# Fitting a minibinder to a stress-induced morphogen

How does a small protein grip a surface that is partly greasy, partly charged and partly bare backbone? That was the problem posed by the stress-induced morphogen from Candidatus Pelagibacteraceae. Its helices presented valine, tyrosine and methionine among lysines, while a neighbouring strand offered backbone hydrogen bonds.

The target sequence: MNAETLIKKKLLNNLGINEVEVVNNSHLHQNHQQSPNNGISHFKLIIKDKQLSELPKVKSHQKIYSCLSEEMKSFIHALEIEIINA

The starting minibinder, 66 residues long: QTPSERMFELLLAIFGKSDTAKEVAAGFKKRGIPFEMDKDDNILARDKKGRPVFRIISGQITILMN

Co-folded model of the target and the binder:
């Protein structure tokens, strides 16, 4: 299962979020210290969700990082999050 | 568990108890994590090797896995 499909599946199953765009930005961040795994490690999530958009960003981001904690430990070096009101 | 995984869990625990950037900074201070904060509540925290591990920039929160 590719990284995008896994991320979308995790957000749907754990948080009920079904409007997600996953942008692979790994090509913009390649170096020895930040992207050792062939440059596939930097993602931006564009999430359209009313309830998350109404939370303080600290709280909404914490929910997303908690949801993707295994992926952060496995293959995500850096994650950017944008939440849009649904 | 690697040092990066331990740092991630610590960062997640700190910002999970916080509602604001100021509360995140207070958590970093309590735990002895080096960080800088500016007038606009932007934050940059680093590990013991000086590598960035956490940023808040214009409300965007980024965790960096080293």
């Amino acid at each position: 299962m590719n990284a995008e499909t896994l991320i979308k599946k995790k957000l749907l199953n754990n948080l009920g979020i079904n409007e997600v765009e996953v942008v692979n930005n790994s090509h913009l961040h390649q170096n020895h210290q930040q992207s050792p795994n062939n440059g596939i490690s930097h993602f931006k999530l564009i999430i359209k969700d009313k309830q998350l958009s109404e939370l303080p960003k600290v709280k909404s981001h914490q929910k997303i990082y908690s949801c993707l904690s295994e992926e952060m430990k496995s293959f995500i070096h850096a994650l950017e999050i944008e939440i849009i009101n649904a | 568990q690697t040092p990066s995984e331990r740092m991630f869990e610590l960062l997640l625990a700190i910002f999970g108890k916080s509602d604001t950037a100021k509360e995140v900074a207070a958590g970093f201070k309590k735990r002895g994590i080096p960080f800088e904060m500016d007038k606009d509540d932007n934050i940059l925290a680093r590990d013991k090797k000086g590598r960035p591990v956490f940023r808040i920039i214009s409300g965007q929160i980024t965790i960096l896995m080293n």

Every structure and outcome here was computed rather than measured.

At the start, the binder's first helix lay against the target's helical residues, with binder Glu9 and Asp19 forming salt bridges to target Lys73 and Lys59. Its fourth strand and tail reached target Tyr65, Met72, His77 and the strand beyond. Each step mutated the best design so far, the incumbent.

## 1. Q60N

The Q60N variant, modelled with the target, was seemingly a stronger binder and became the incumbent. On the binder's fourth strand, Gln60 had hydrogen-bonded to the backbone of target Ile81. Asparagine, one methylene shorter, bonded to target Lys57 instead, while binder Phe15 lost its packing against target His61. Perhaps the shorter amide fitted more comfortably here.

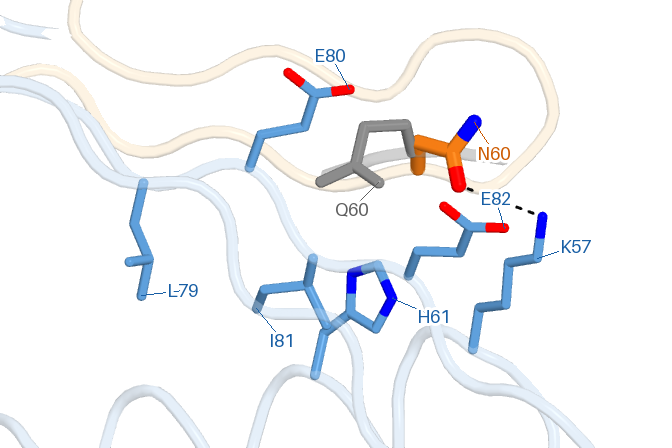
Q60N, with the old side chain gray, the new one orange, and target residues including Lys57, His61 and Ile81 blue. In every panel, a dashed line is a polar contact in that particular model; the text counts only contacts that most of the models share.

## 2. T62L

T62L seemed to diminish predicted affinity sharply and was dropped. Binder Thr62, on the fourth strand, had only grazed target Tyr65 and Leu79, whereas leucine packed against target Ala78 and Leu79. Contacts appeared elsewhere too, but the hydrogen bonds from binder Asn60 to target Lys57 and from binder Ile63's backbone to target Tyr65 disappeared. The extra packing may have displaced the strand.

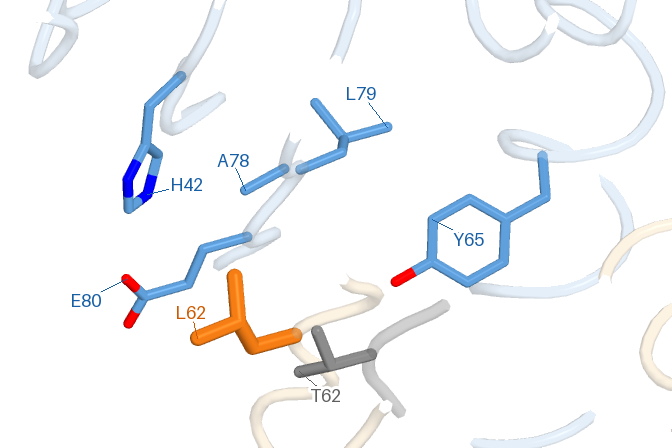
T62L beside target Tyr65, Ala78, Leu79 and Glu80.

## 3. N60E and I61Q

The binder with N60E and I61Q was a far weaker predicted hit than the incumbent, which stayed. Binder Asn60 had bonded to target Lys57, and its strand neighbour Ile61 had rested against target Val58 and His61. The variant could not be placed reliably, so we cannot read its contacts or divide the blame.

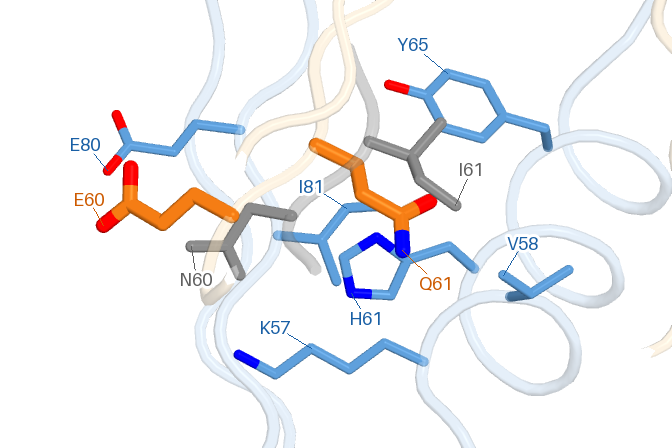
I61Q and N60E, laid onto the earlier design's pose, with target Lys57, Val58, His61 and Tyr65.

## 4. S58V

With S58V in place, computed binding was weaker, and serine was retained. Binder Ser58, in a loop, had brushed target Lys57; Val58 gained a backbone hydrogen bond to it. That gain does not explain the decline, though this loop may prefer a polar side chain.

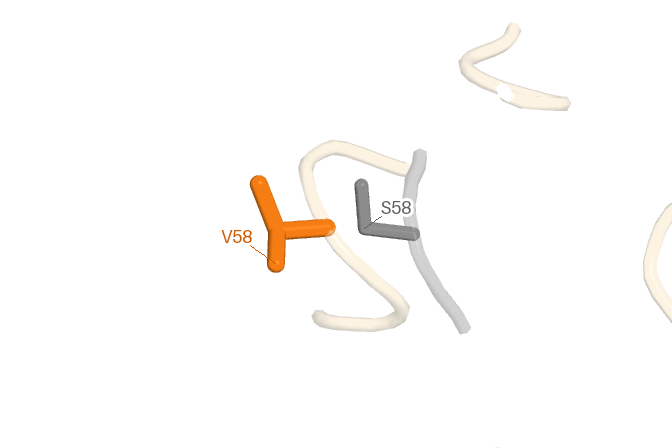
S58V, with no target residue near enough to draw.

## 5. F15D

The F15D variant was modelled as a much weaker binder and set aside. In the binder's first helix, Phe15 had packed against target Val58 and Gln62, but aspartate scarcely reached Gln62. The salt bridge from binder Asp19 to target Lys59 also broke amid wider rearrangement. A short, charged group was probably a poor substitute for a large nonpolar one.

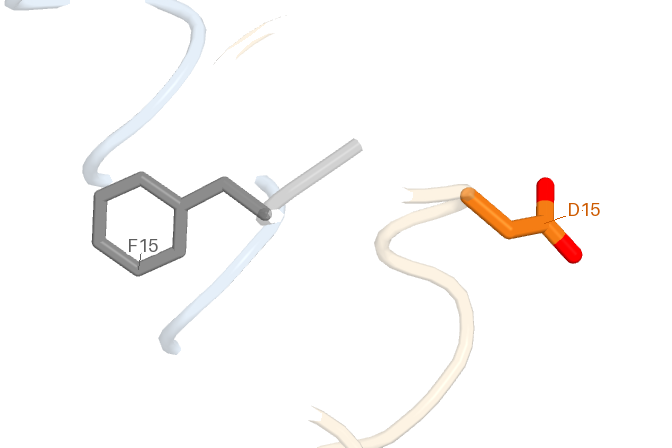
F15D, with the old binder laid onto the new pose and no target residue within drawing range.

## 6. S58L and N66D

Together, S58L and N66D appeared to lower predicted affinity, and neither was kept. Binder Leu58, like serine, only skimmed target Lys57. At the binder's terminus, Asp66 lost asparagine's faint contact with target His77, and binder Met65 lost a backbone hydrogen bond to that histidine. Either the greasier loop or the altered tail could have been responsible.

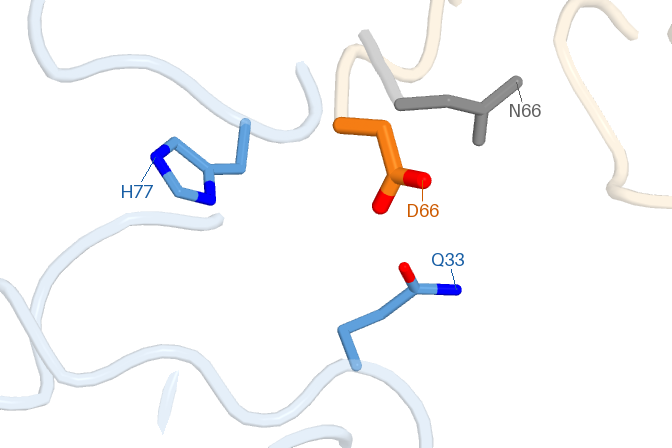
N66D near target Gln33 and His77.

## 7. I61N

The binder carrying I61N was predicted to be a far weaker hit, so isoleucine stayed. Binder Ile61 had packed against target Val58 and His61, its backbone bonding to target His61 and Tyr65. Asparagine instead engaged target Glu80 and Glu82, and binder Ile63 came off target Tyr65 and Met72. The new polar partnership apparently drew the strand out of position.

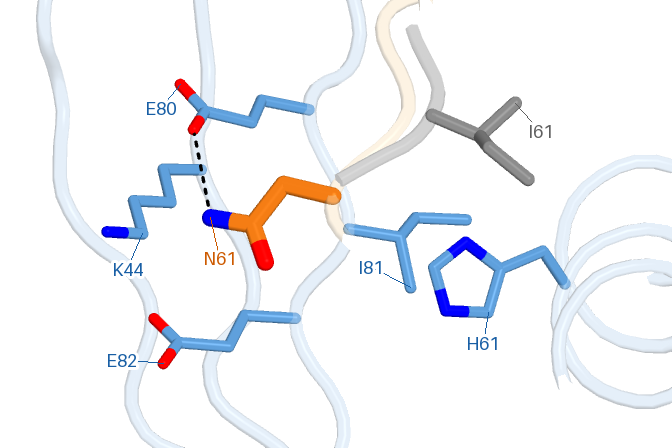
I61N, with the old binder laid onto the new pose, near target His61, Glu80 and Glu82.

## 8. T62K

With T62K, expected binding was about the same, and the incumbent stood. Where threonine had made only glancing contact, binder Lys62 packed against target Glu80 and formed a salt bridge with it. Why no benefit? Surface charges are already well solvated, so pairing them may have gained little.

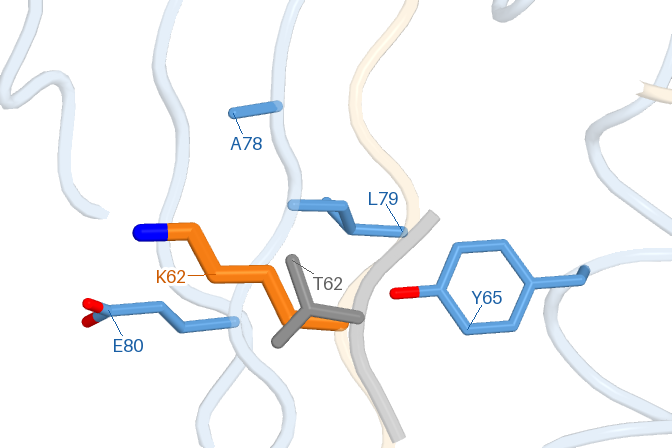
T62K alongside target Tyr65, Ala78, Leu79 and Glu80.

## 9. T20F and N60T

The variant with T20F and N60T, once modelled, looked a much weaker binder and was discarded. In a binder loop, Phe20 packed against target Val58, which threonine had hardly reached. On the strand, binder Thr60 lacked asparagine's hydrogen bond to target Lys57. The bulky ring, the altered strand or both might have been costly.

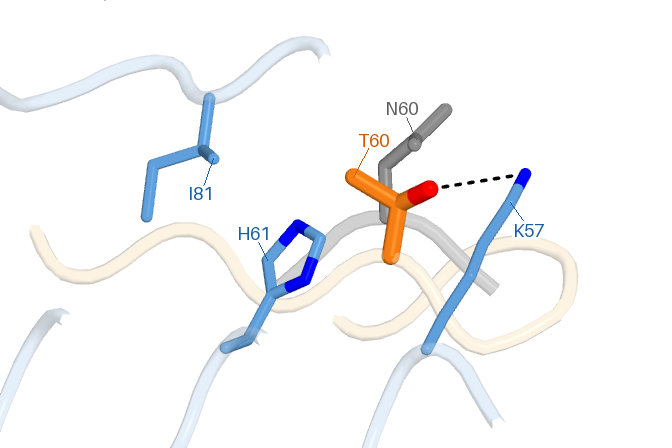
N60T with target Lys57, His61 and Ile81.

## 10. I63W

I63W seemed to cut predicted affinity severely and went no further. On the fourth strand, binder Ile63 had nestled against target Tyr65 and Met72, with a backbone hydrogen bond to that tyrosine. Tryptophan yielded no trustworthy arrangement of the complex. Both residues are hydrophobic, so size or shape was the likelier problem.

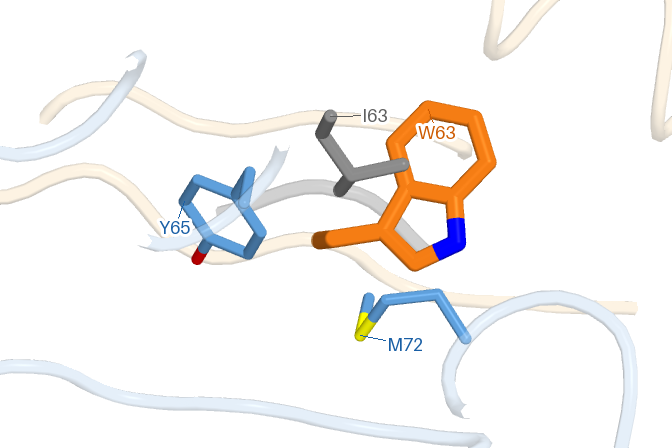
I63W with target Tyr65 and Met72.

## 11. D19L and M65Q

The binder with D19L and M65Q came out as a far weaker computed hit, leaving the incumbent unchanged. Both binder loop residues had been busy: Asp19 paired with target Lys59, while Met65 lay against target Met72 and His77 and bonded to the latter's backbone. The variant's placement was uncertain, and losing either the charge or the nonpolar packing could have mattered.

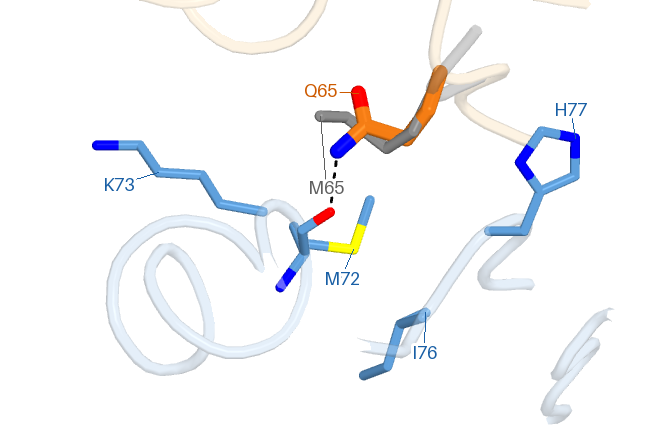
M65Q with target Met72, Lys73, Ile76 and His77.

## 12. L64F

With L64F in place, predicted binding was stronger, and this became the incumbent. Binder Leu64, on the fourth strand, had only brushed target His77 and Ala78; phenylalanine packed against Ala78, whose small side chain plausibly left room for a ring. Binder Phe8 also gained contact with target Tyr65, and the backbones of binder Gly16 and Ser18 bonded to target Lys59. Among the losses was the bond from binder Asn60 to target Lys57, which was evidently dispensable.

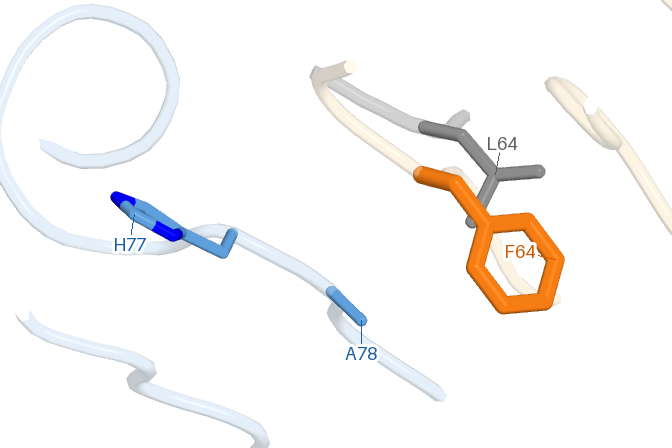
L64F beside target His77 and Ala78.

## 13. K17A

The modelled K17A variant was seemingly no different as a binder and was not adopted. At this position in the binder's first helix, lysine and alanine alike merely grazed target Lys59, suggesting that the long side chain contributed little.

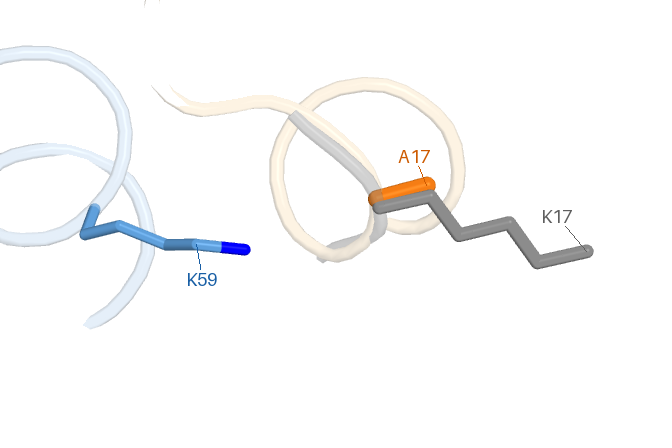
K17A near target Lys59.

## 14. F15M and S58N

F15M and S58N together seemed to enhance predicted affinity, and both were carried forward. Binder Met15 kept phenylalanine's contacts with target Val58 and Gln62 and added target His61 and Tyr65. Binder Asn58, like serine, stayed at the fringe of target Lys57. Flexible methionine may have followed the surface better than a rigid ring, but neither mutation was tested alone.

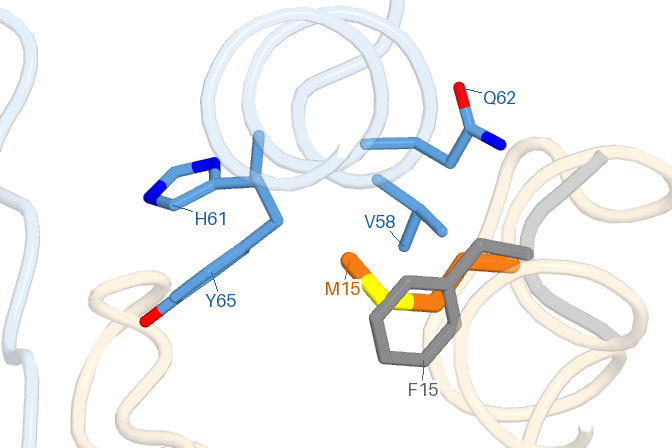
F15M among target Val58, His61, Gln62 and Tyr65.

## 15. E9H

The binder with E9H was a comparable predicted hit, so glutamate remained. On the first helix, binder Glu9's packing and salt bridge with target Lys73 gave way to a hydrogen bond from histidine. That lysine also exchanged contact with binder Phe8 for contact with binder Met65. A polar partner apparently sufficed without a negative charge.

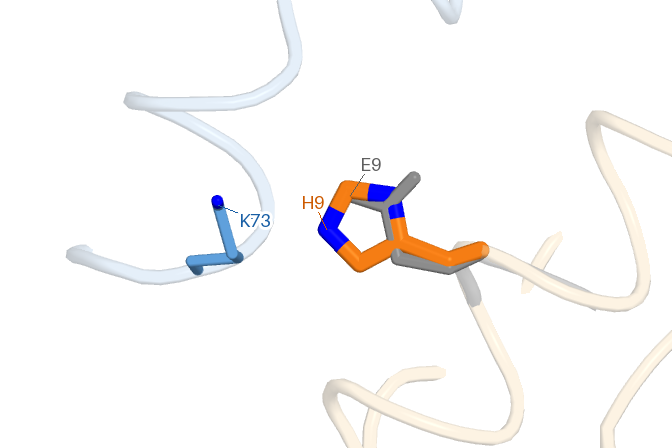
E9H beside target Lys73.

## 16. N60Y and M65N

With N60Y and M65N, modelled binding was far weaker, and both were rejected. Binder Tyr60 kept asparagine's contact with target Glu82 and added target Glu80. Binder Asn65 retained the backbone pairing with target His77, but traded methionine's packing for a hydrogen bond to target Met72's backbone. Binder Phe8 and Ile61 also lost packing against target Lys73 and Tyr65, respectively. Either mutation might have unsettled the interface.

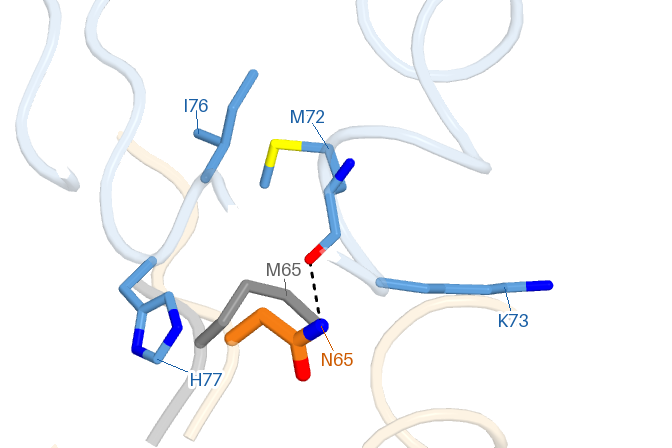
M65N with target Met72, Lys73, Ile76 and His77.

## 17. S18F

The S18F variant, in the modelled complex, seemed to bind equally well and was not retained. Binder Ser18 had made a backbone hydrogen bond to target Lys59, while phenylalanine only skirted target Val58 and Lys59. From this loop position, the ring presumably found little to cover.

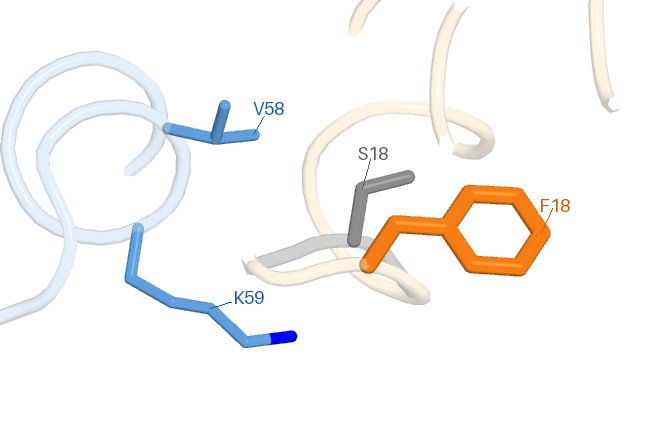
S18F near target Val58 and Lys59.

## 18. E5D

E5D appeared to leave predicted affinity intact, and the incumbent stayed. Early in the binder's first helix, glutamate and aspartate both rested against target Lys73. With charge and contact preserved, length seemed unimportant.

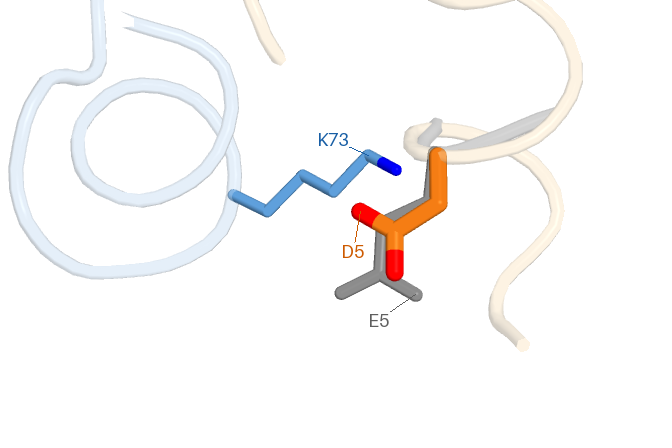
E5D alongside target Lys73.

## 19. I61S and M65T

The binder with I61S and M65T was computed to be a comparable hit and did not replace the incumbent. Binder Ser61 gave up isoleucine's packing against target Tyr65 but hydrogen-bonded to target His61 and Tyr65. Binder Thr65 lost packing against target His77, kept it against target Met72, and bonded to the backbones of target Met72 and Ile76. Backbone pairing with target Ile81 and His77 survived. Small hydroxyl side chains may thus have repaid lost packing with well-placed hydrogen bonds.

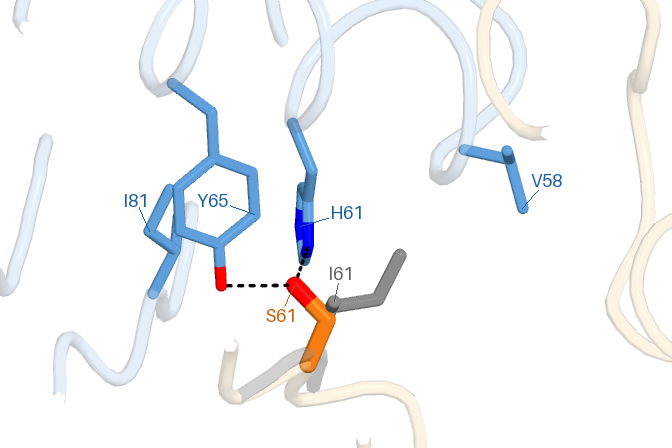
I61S with target Val58, His61, Tyr65 and Ile81.

## What this target wanted

The best design overall came from step 14. It carried F15M, S58N, Q60N and L64F, and was predicted to bind far better than the start.

Its sequence: QTPSERMFELLLAIMGKSDTAKEVAAGFKKRGIPFEMDKDDNILARDKKGRPVFRIINGNITIFMN

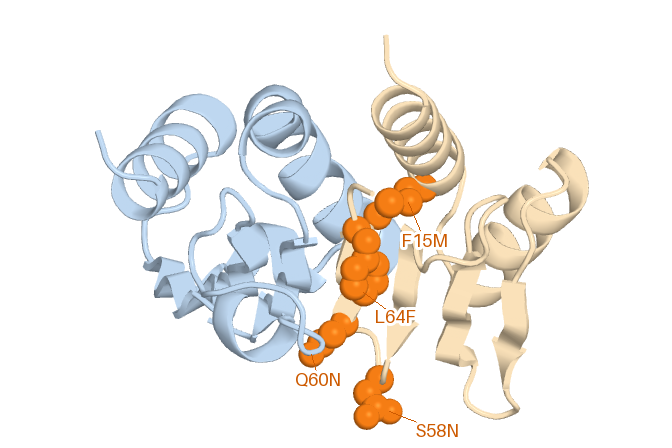
The whole final complex, with the target pale blue, the binder pale orange, and side chains differing from the start as orange spheres.

The predictions favored a nonpolar helix face, with binder Phe8, Leu12 and Met15 gathered around target Tyr65. Beside it, binder Ile61, Ile63 and Met65 paired their backbones with target Ile81, Leu79 and His77. Along that stretch of the binder, they favored asparagine at 60, threonine or lysine at 62, isoleucine at 63 and phenylalanine at 64. Positions 61 and 65 accepted either isoleucine and methionine or, as a pair, serine and threonine.

At the edges, binder Asp19 and Glu9 met target Lys59 and Lys73, although histidine served equally at 9, and binder positions 5, 17 and 18 tolerated the changes tried.

The predictions argued against aspartate at binder position 15, valine at 58, asparagine at 61, leucine at 62 and tryptophan at 63. Amides at 65 were also suspect, though seen only in double mutants. Above all, they favored adding packing while keeping the strand seated, since a new contact alone was no promise of stronger predicted binding.